User: How can a binder grip a surface where greasy side chains sit among polar groups and exposed backbone, which need new hydrogen-bond partners once water is displaced? My target is a methylated-DNA-protein-cysteine methyltransferase-like protein from Gammaproteobacteria, and my binder is a nanobody.

Target: MTATFNDQVYSILSQIPAGSVTSYGEIAKLAGYPSHARQVARVLKNLPKDTKLPWHRVLNSRHHIALPIDSPSGQQQRQRLLDEGAQIVGVRVSFPSSSSRLS

Starting nanobody: QVQLQESGGGLVQAGGSLRLSCTTSGRDFEIYMASWFRQAPGEEREFVGAIGWRPGDTYYADSVKGRFTISRDNAKNTFYLQMNSLKTEDTAVYYCAALILTRSSGILFRVYWGQGTQVTVSS

The two are predicted to dock like this:
């Protein structure tokens, strides 16, 4: 994939606010390459360590943290999501009901 | 359910202009980002441009930069694609897609697609 695909992924990722998540597959769809969920994951894996992009808000389609739970990155993702109000059981992420978001 | 509907397509002469609309209908949703795509016969779907919810959050494919402008009217849940200086190679079915959060037990933003609108640019 070219720099254009990476830029699209970055743009989409930057739009996901705290308290919300999306998936690798949904990012791939909106970037115009619906079969490229693994390529999205590769783009996120290659982000600089000091990135401001909210890569931690990206889950797989089953609402799971895809990073190994025992890895430093997996633990970092877990902690950031918890700080943003997530509930996490194992690798499955949820947020309290939408009483605070949708009316 | 949430639905997207494009409108404004048609036949236009090269050098002309056309404005497409994409209206989202339904209940209990928030739209965070919308994108326009196009697909010519025998080709894969191509990204055209996108707009986020923050002012100035626009991004365009190089092939349309400077000629196409995306805007939004949040009161009408509508996104627009203003196409100027049209060329015959802009002929395609144009689709809108949006990243939307709905009231449900899920927390995942999902992509919704419109049905498409034909744009034909004649020389």
């Amino acid at each position: 994939m070219t720099a254009t695909f990476n830029d699209q992924v970055y743009s989409i990722l930057s739009q996901i606010p705290a308290g919300s998540v999306t998936s690798y597959g949904e990012i791939a769809k909106l970037a115009g390459y619906p079969s490229h969920a693994r390529q999205v994951a590769r783009v996120l894996k290659n982000l600089p360590k000091d990135t401001k992009l909210p890569w931690h808000r990206v889950l797989n389609s089953r609402h799971h943290i895809a990073l190994p739970i025992d890895s430093p990155s997996g633990q970092q993702q877990r902690q950031r999501l918890l700080d943003e109000g997530a509930q996490i059981v194992g690798v499955r992420v949820s947020f309290p009901s939408s009483s605070s978001r949708l009316s | 359910q949430v639905q997207l509907q494009e409108s404004g397509g048609g036949l236009v002469q090269a050098g002309g202009s056309l404005r497409l609309s994409c209206t989202t209908s339904g209940r209990d949703f928030e739209i965070y980002m919308a994108s326009w795509f196009r697909q010519a016969p025998g080709e894969e779907r191509e990204f055209v441009g996108a707009i986020g919810w923050r002012p100035g959050d626009t991004y365009y494919a190089d092939s349309v930069k400077g000629r196409f402008t995306i805007s939004r009217d949040n009161a009408k849940n509508t996104f627009y694609l203003q196409m100027n200086s049209l060329k015959t190679e802009d002929t395609a079915v144009y689709y809108c897609a949006a990243l939307i959060l709905t009231r449900s037990s899920g927390i995942l933003f999902r992509v919704y697609w419109g049905q498409g609108t034909q744009v034909t640019v004649s020389s």

Reply: It has to match both the shape and the polarity of a site built from helices and loops. All structures and binding outcomes here are computed from modelled interfaces rather than measured. Numbering is sequential along each chain, without an antibody scheme, and the starting nanobody is the current lead.

User: The first candidate is M33V. Binder Met33, in the CDR1 loop, rests against target Ser11, Ile12, Gln15 and Leu30. Better binder, worse binder, or equivalent?

Reply: A worse binder, by prediction. No reliable pose emerges, so the new contacts are unknown. Short, branched valine probably cannot span the helical surface that methionine covers.

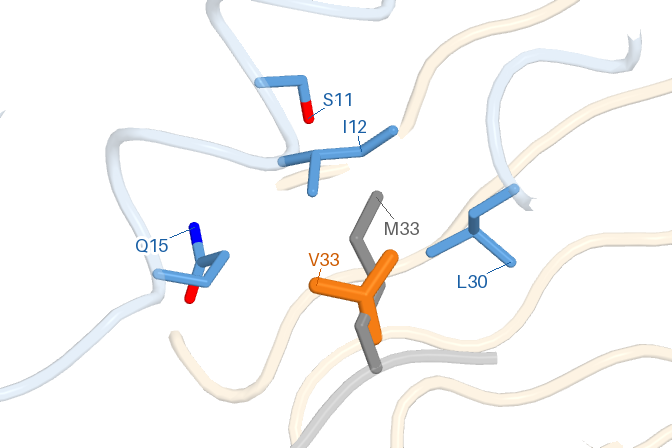
M33V beside target Ser11, Ile12, Gln15 and Leu30, with the old side chain gray, the new one orange and target residues blue. Throughout, dashed lines are the polar contacts of just the one model drawn; the text counts only contacts that most of the models share.

User: Binder Arg103, in CDR3, contacts target Leu102. If R103P were adopted, would it be worth keeping?

Reply: No, predicted binding declines, and the complex has no dependable pose. Proline restricts the backbone and removes its amide hydrogen, which may disturb the loop's shape.

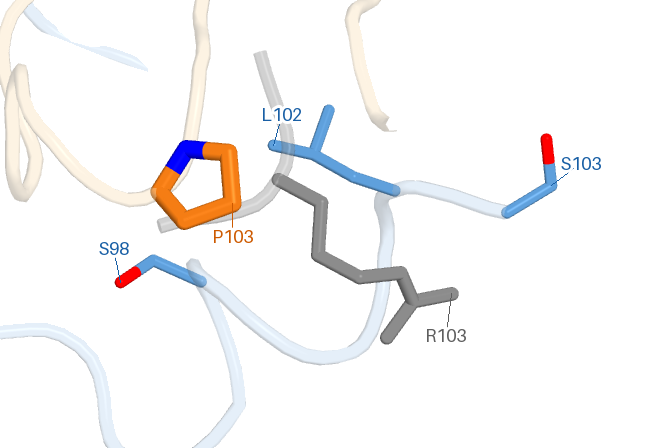
R103P near target Ser98, Leu102 and Ser103.

User: Binder Phe109, in CDR3, lies against target Ile16, Pro17 and Ser20 and shares a backbone hydrogen bond with Val21. Does F109L strengthen, weaken or preserve binding?

Reply: It strengthens it greatly, by this estimate, and becomes the current lead. Leucine gives up target Pro17, keeps the other contacts and adds a hydrogen bond from its backbone to target Thr22. The smaller hydrophobic side chain likely lets the main chain settle closer.

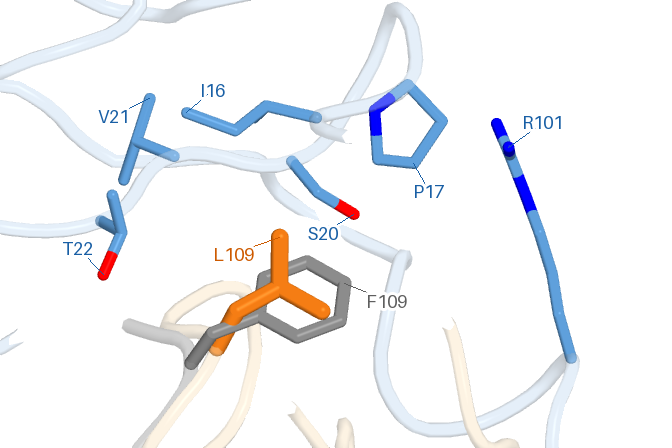
F109L among target Ile16, Pro17, Ser20, Val21 and Thr22.

User: Binder Pro55, in CDR2, has no consistent target contact. Gain, loss or no change from P55D?

Reply: A predicted gain, so it joins F109L in the current lead. Asp55 hydrogen-bonds to target Gln15, while the backbone of binder Trp53 loses its bond to that residue. The carboxylate may be the better partner for glutamine's amide, though removing proline's constraint could also help.

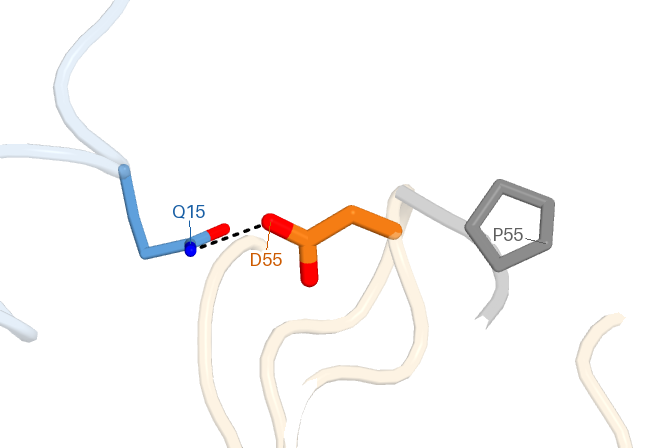
P55D beside target Gln15.

User: Binder Arg103 now only grazes target Ser99 and Leu102. Evaluate R103Q: better, worse or equivalent?

Reply: Equivalent in the predictions, so arginine stays. Glutamine finds no lasting contact. The positive charge seems dispensable, suggesting that proline's trouble here lies in the backbone.

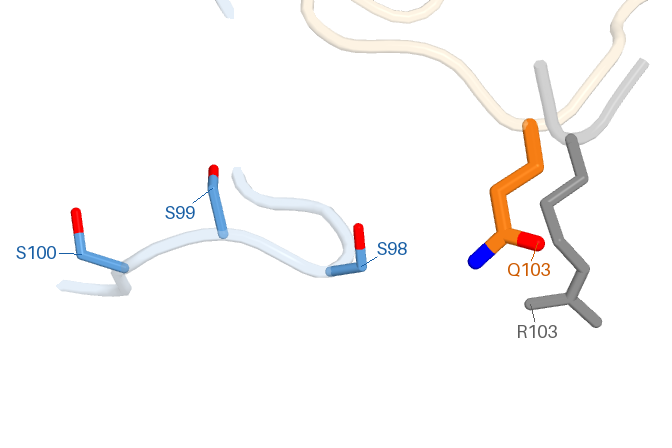
R103Q near target Ser98, Ser99 and Ser100.

User: Binder Leu99, in CDR3, lightly brushes target Ile12, Thr22 and Leu30. Would L99E be worth keeping?

Reply: No, modelled binding declines sharply, with no trustworthy pose. Glutamate would bring a charge into largely nonpolar surroundings, probably shedding water without compensation. Even a position with light contacts can be demanding about chemistry.

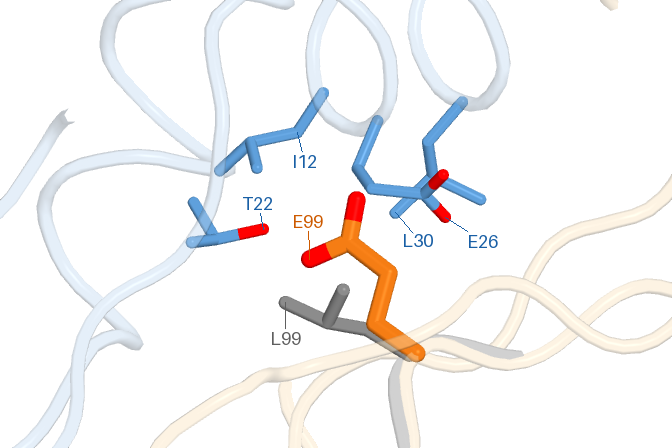
L99E laid onto the earlier design's pose, with target Ile12, Thr22, Glu26 and Leu30.

User: Binder Met33 still covers target Ser11, Ile12, Gln15 and Leu30. What is your best estimate for M33L: stronger, weaker or preserved binding?

Reply: Weaker, by this estimate. Leucine retains target Ile12 and Gln15 but loses Ser11 and Leu30, although binder Leu99 now settles against Leu30. Together with valine, this suggests that the site suits methionine's long, unbranched shape.

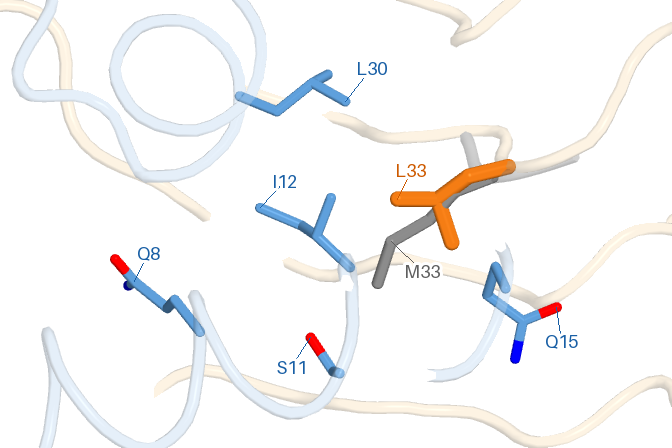
M33L among target Gln8, Ser11, Ile12, Gln15 and Leu30.

User: Binder Ala50, in CDR2, makes no persistent target contact. Gain, loss or no change from A50L?

Reply: A computed loss. Leu50 reaches target Ser11, but binder Met33 loses its own contact there. The added bulk may crowd a neighbour that is already well placed.

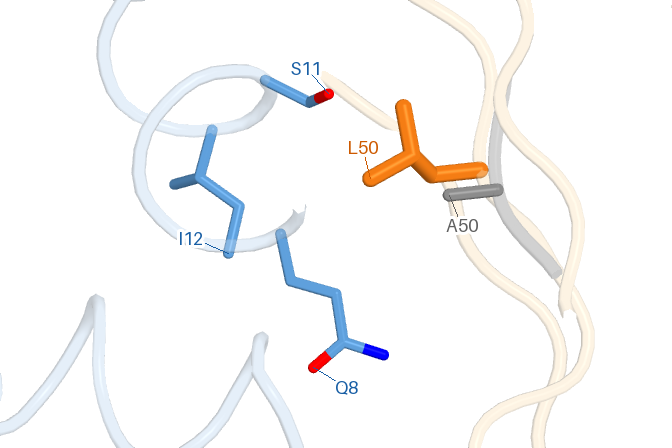
A50L near target Gln8, Ser11 and Ile12.

User: Binder Ala97, at the base of CDR3, just reaches target Leu30. Is the A97L candidate better, worse or equivalent?

Reply: Far worse, by prediction. Leu97 and binder Leu99 both now press against target Leu30, so the contacts alone do not explain the decline. Possibly the larger side chain strains the loop's base.

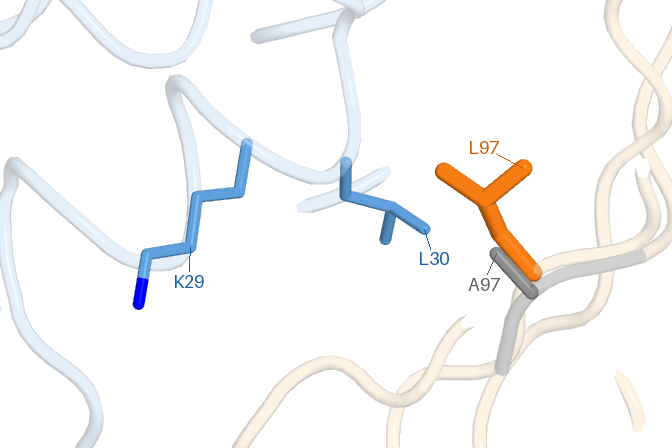
A97L beside target Lys29 and Leu30.

User: A97F puts an aromatic ring in place of that same alanine at the edge of target Leu30. Would it be worth adopting?

Reply: No, predicted binding declines. Phenylalanine only skims target Lys29 and Leu30, while binder Leu99 gains contact with Leu30. Limited room is again plausible, but the penalty is smaller than leucine's, so volume cannot be the whole explanation.

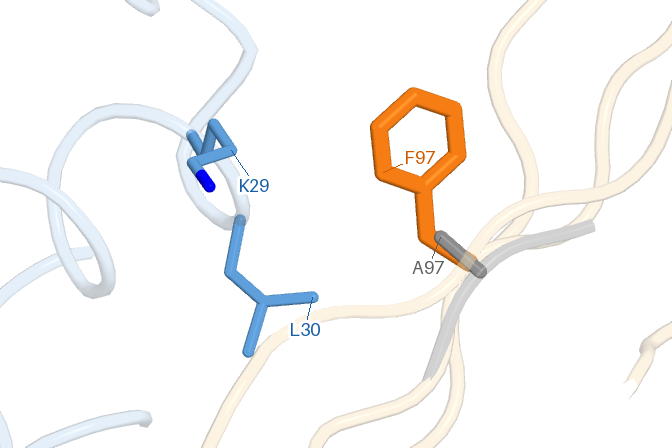
A97F beside target Lys29 and Leu30.

User: Binder Phe29, in CDR1, has a glancing contact with target Leu102. Would you expect F29V to strengthen, weaken or preserve binding?

Reply: It preserves it, by this estimate, and the current lead stands. Valine makes no regular target contact, so the ring's marginal touch probably contributes little.

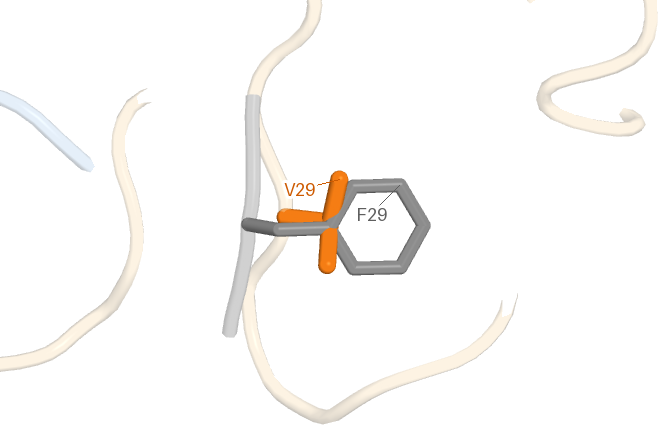
F29V, with no target residue close enough to be drawn.

User: Binder Ile107, in CDR3, leans on target Val21 and Phe95, and its backbone hydrogen-bonds to that of Val21. Gain, loss or no change from I107G?

Reply: A predicted gain, and the mutation is carried into the current lead. The side-chain packing disappears, the backbone bond remains, and binder Leu101 gains contact with target Arg101. Glycine's freedom may let the loop seat itself better, outweighing the lost packing.

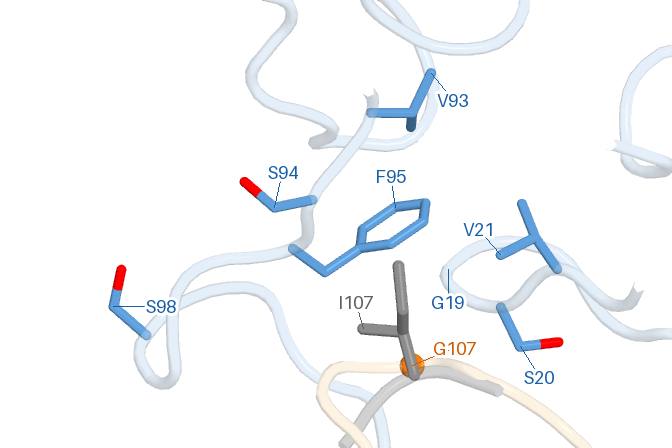
I107G near target Gly19, Ser20, Val21 and Phe95.

User: Next along CDR3, binder Leu108 touches target Val21, Thr22 and His63. Evaluate L108I: better, worse or equivalent?

Reply: Equivalent, as modelled, so leucine stays. Isoleucine keeps only the contact with target His63, which suggests that side-chain packing against Val21 and Thr22 is not essential from this position.

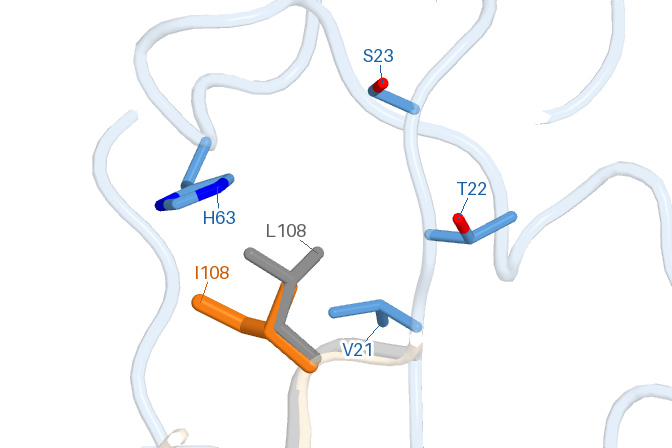
L108I beside target Val21, Thr22, Ser23 and His63.

User: L108R introduces a charge where that leucine meets target Val21, Thr22 and His63. Would it be worth keeping?

Reply: Not especially; predicted binding barely changes. Arginine lies against target His63 and hydrogen-bonds to it, but also approaches the like charge of target Arg92. Those effects may cancel, or the position may simply be tolerant.

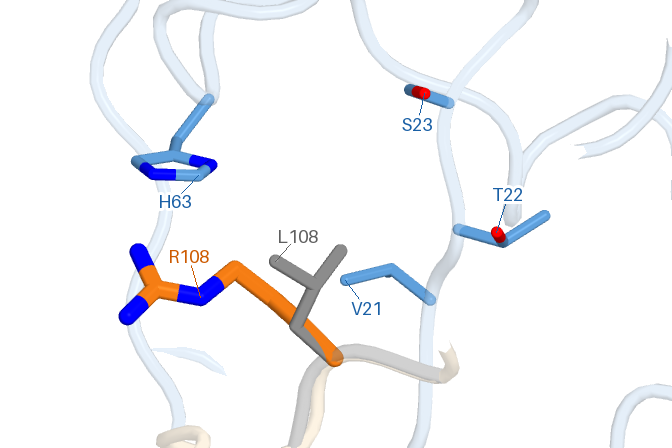
L108R beside target Val21, Thr22, Ser23 and His63.

User: Binder Ala97 still only brushes target Leu30. Does A97I strengthen, weaken or preserve binding?

Reply: It weakens it, by this estimate. Isoleucine makes fuller contact with target Leu30, and binder Val111 picks up target Lys29. All three larger replacements fare worse despite added contacts, so alanine probably suits the geometry of the loop's base.

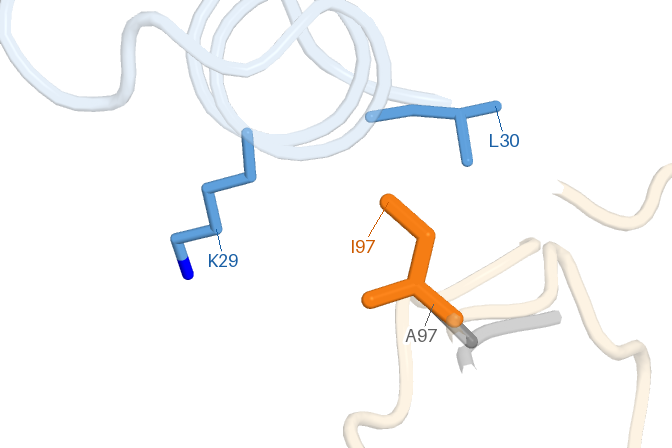
A97I beside target Lys29 and Leu30.

User: In the current lead, binder Leu99 sits against target Leu30. Gain, loss or no change from L99I?

Reply: No appreciable change is predicted, and leucine remains. Isoleucine holds the same contact. Set beside the glutamate candidate, this suggests that nonpolar character matters more here than the exact branching.

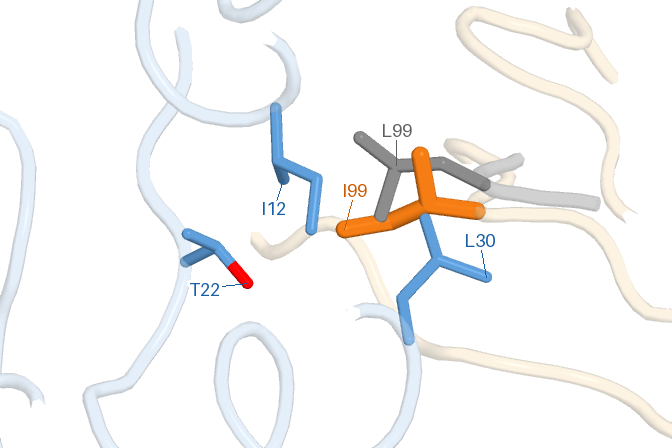
L99I near target Ile12, Thr22 and Leu30.

User: Binder Arg103 rests on target Leu102 in the current lead. Is R103Y better, worse or equivalent?

Reply: Equivalent, by prediction, so it is not adopted. Tyrosine contacts target Ser99 instead, and binder Leu101 loses target Arg101. This looks like an even trade at a fairly permissive position.

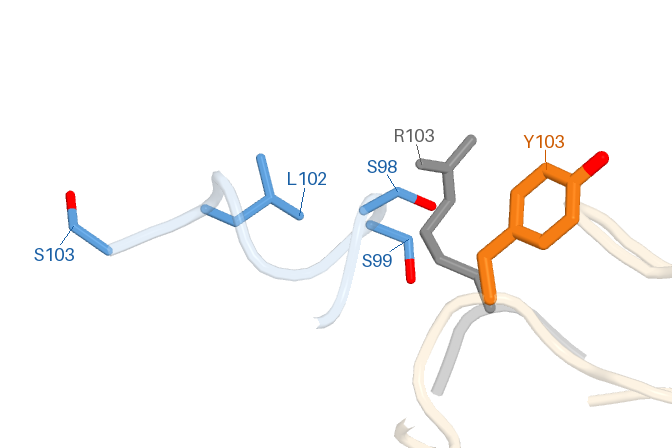
R103Y near target Ser98, Ser99, Leu102 and Ser103.

User: Which candidate ranks best overall?

Reply: The one carrying P55D/I107G/F109L. It is predicted to bind far better than the starting nanobody, and its interface is modelled with confidence.

Its sequence: QVQLQESGGGLVQAGGSLRLSCTTSGRDFEIYMASWFRQAPGEEREFVGAIGWRDGDTYYADSVKGRFTISRDNAKNTFYLQMNSLKTEDTAVYYCAALILTRSSGGLLRVYWGQGTQVTVSS

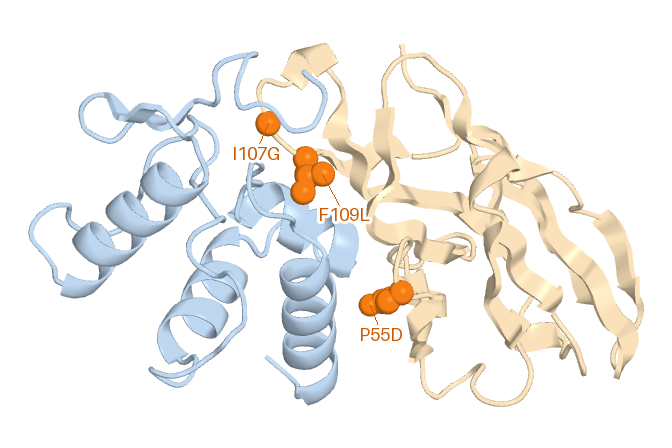
The whole final complex, with the target pale blue, the binder pale orange and the side chains that differ from the start as orange spheres.

User: What does this target want from a binder?

Reply: The predictions favor a CDR3 that binds through its backbone. Binder Gly107 and Leu109 pair with the main chain of target Val21, while the backbones of binder Leu109 and Val111 bond to target Thr22 and Glu26, respectively. Glycine is preferred to isoleucine at 107, and leucine strongly to phenylalanine at 109.

On the helices, they favor a long, flexible methionine at binder position 33, spanning target Ser11, Ile12, Gln15 and Leu30. Binder position 99 suits leucine or isoleucine against target Leu30, and position 55 suits an aspartate that hydrogen-bonds to target Gln15. Binder Tyr32, Phe37, Phe47, Tyr59, Leu101 and Arg110 also contact the target, but no candidate tests them. Binder positions 29, 103 and 108 tolerate some change without benefit.

The predictions argue against shorter, branched side chains at binder position 33, added bulk at 50 or 97, a negative charge at 99 and proline at 103.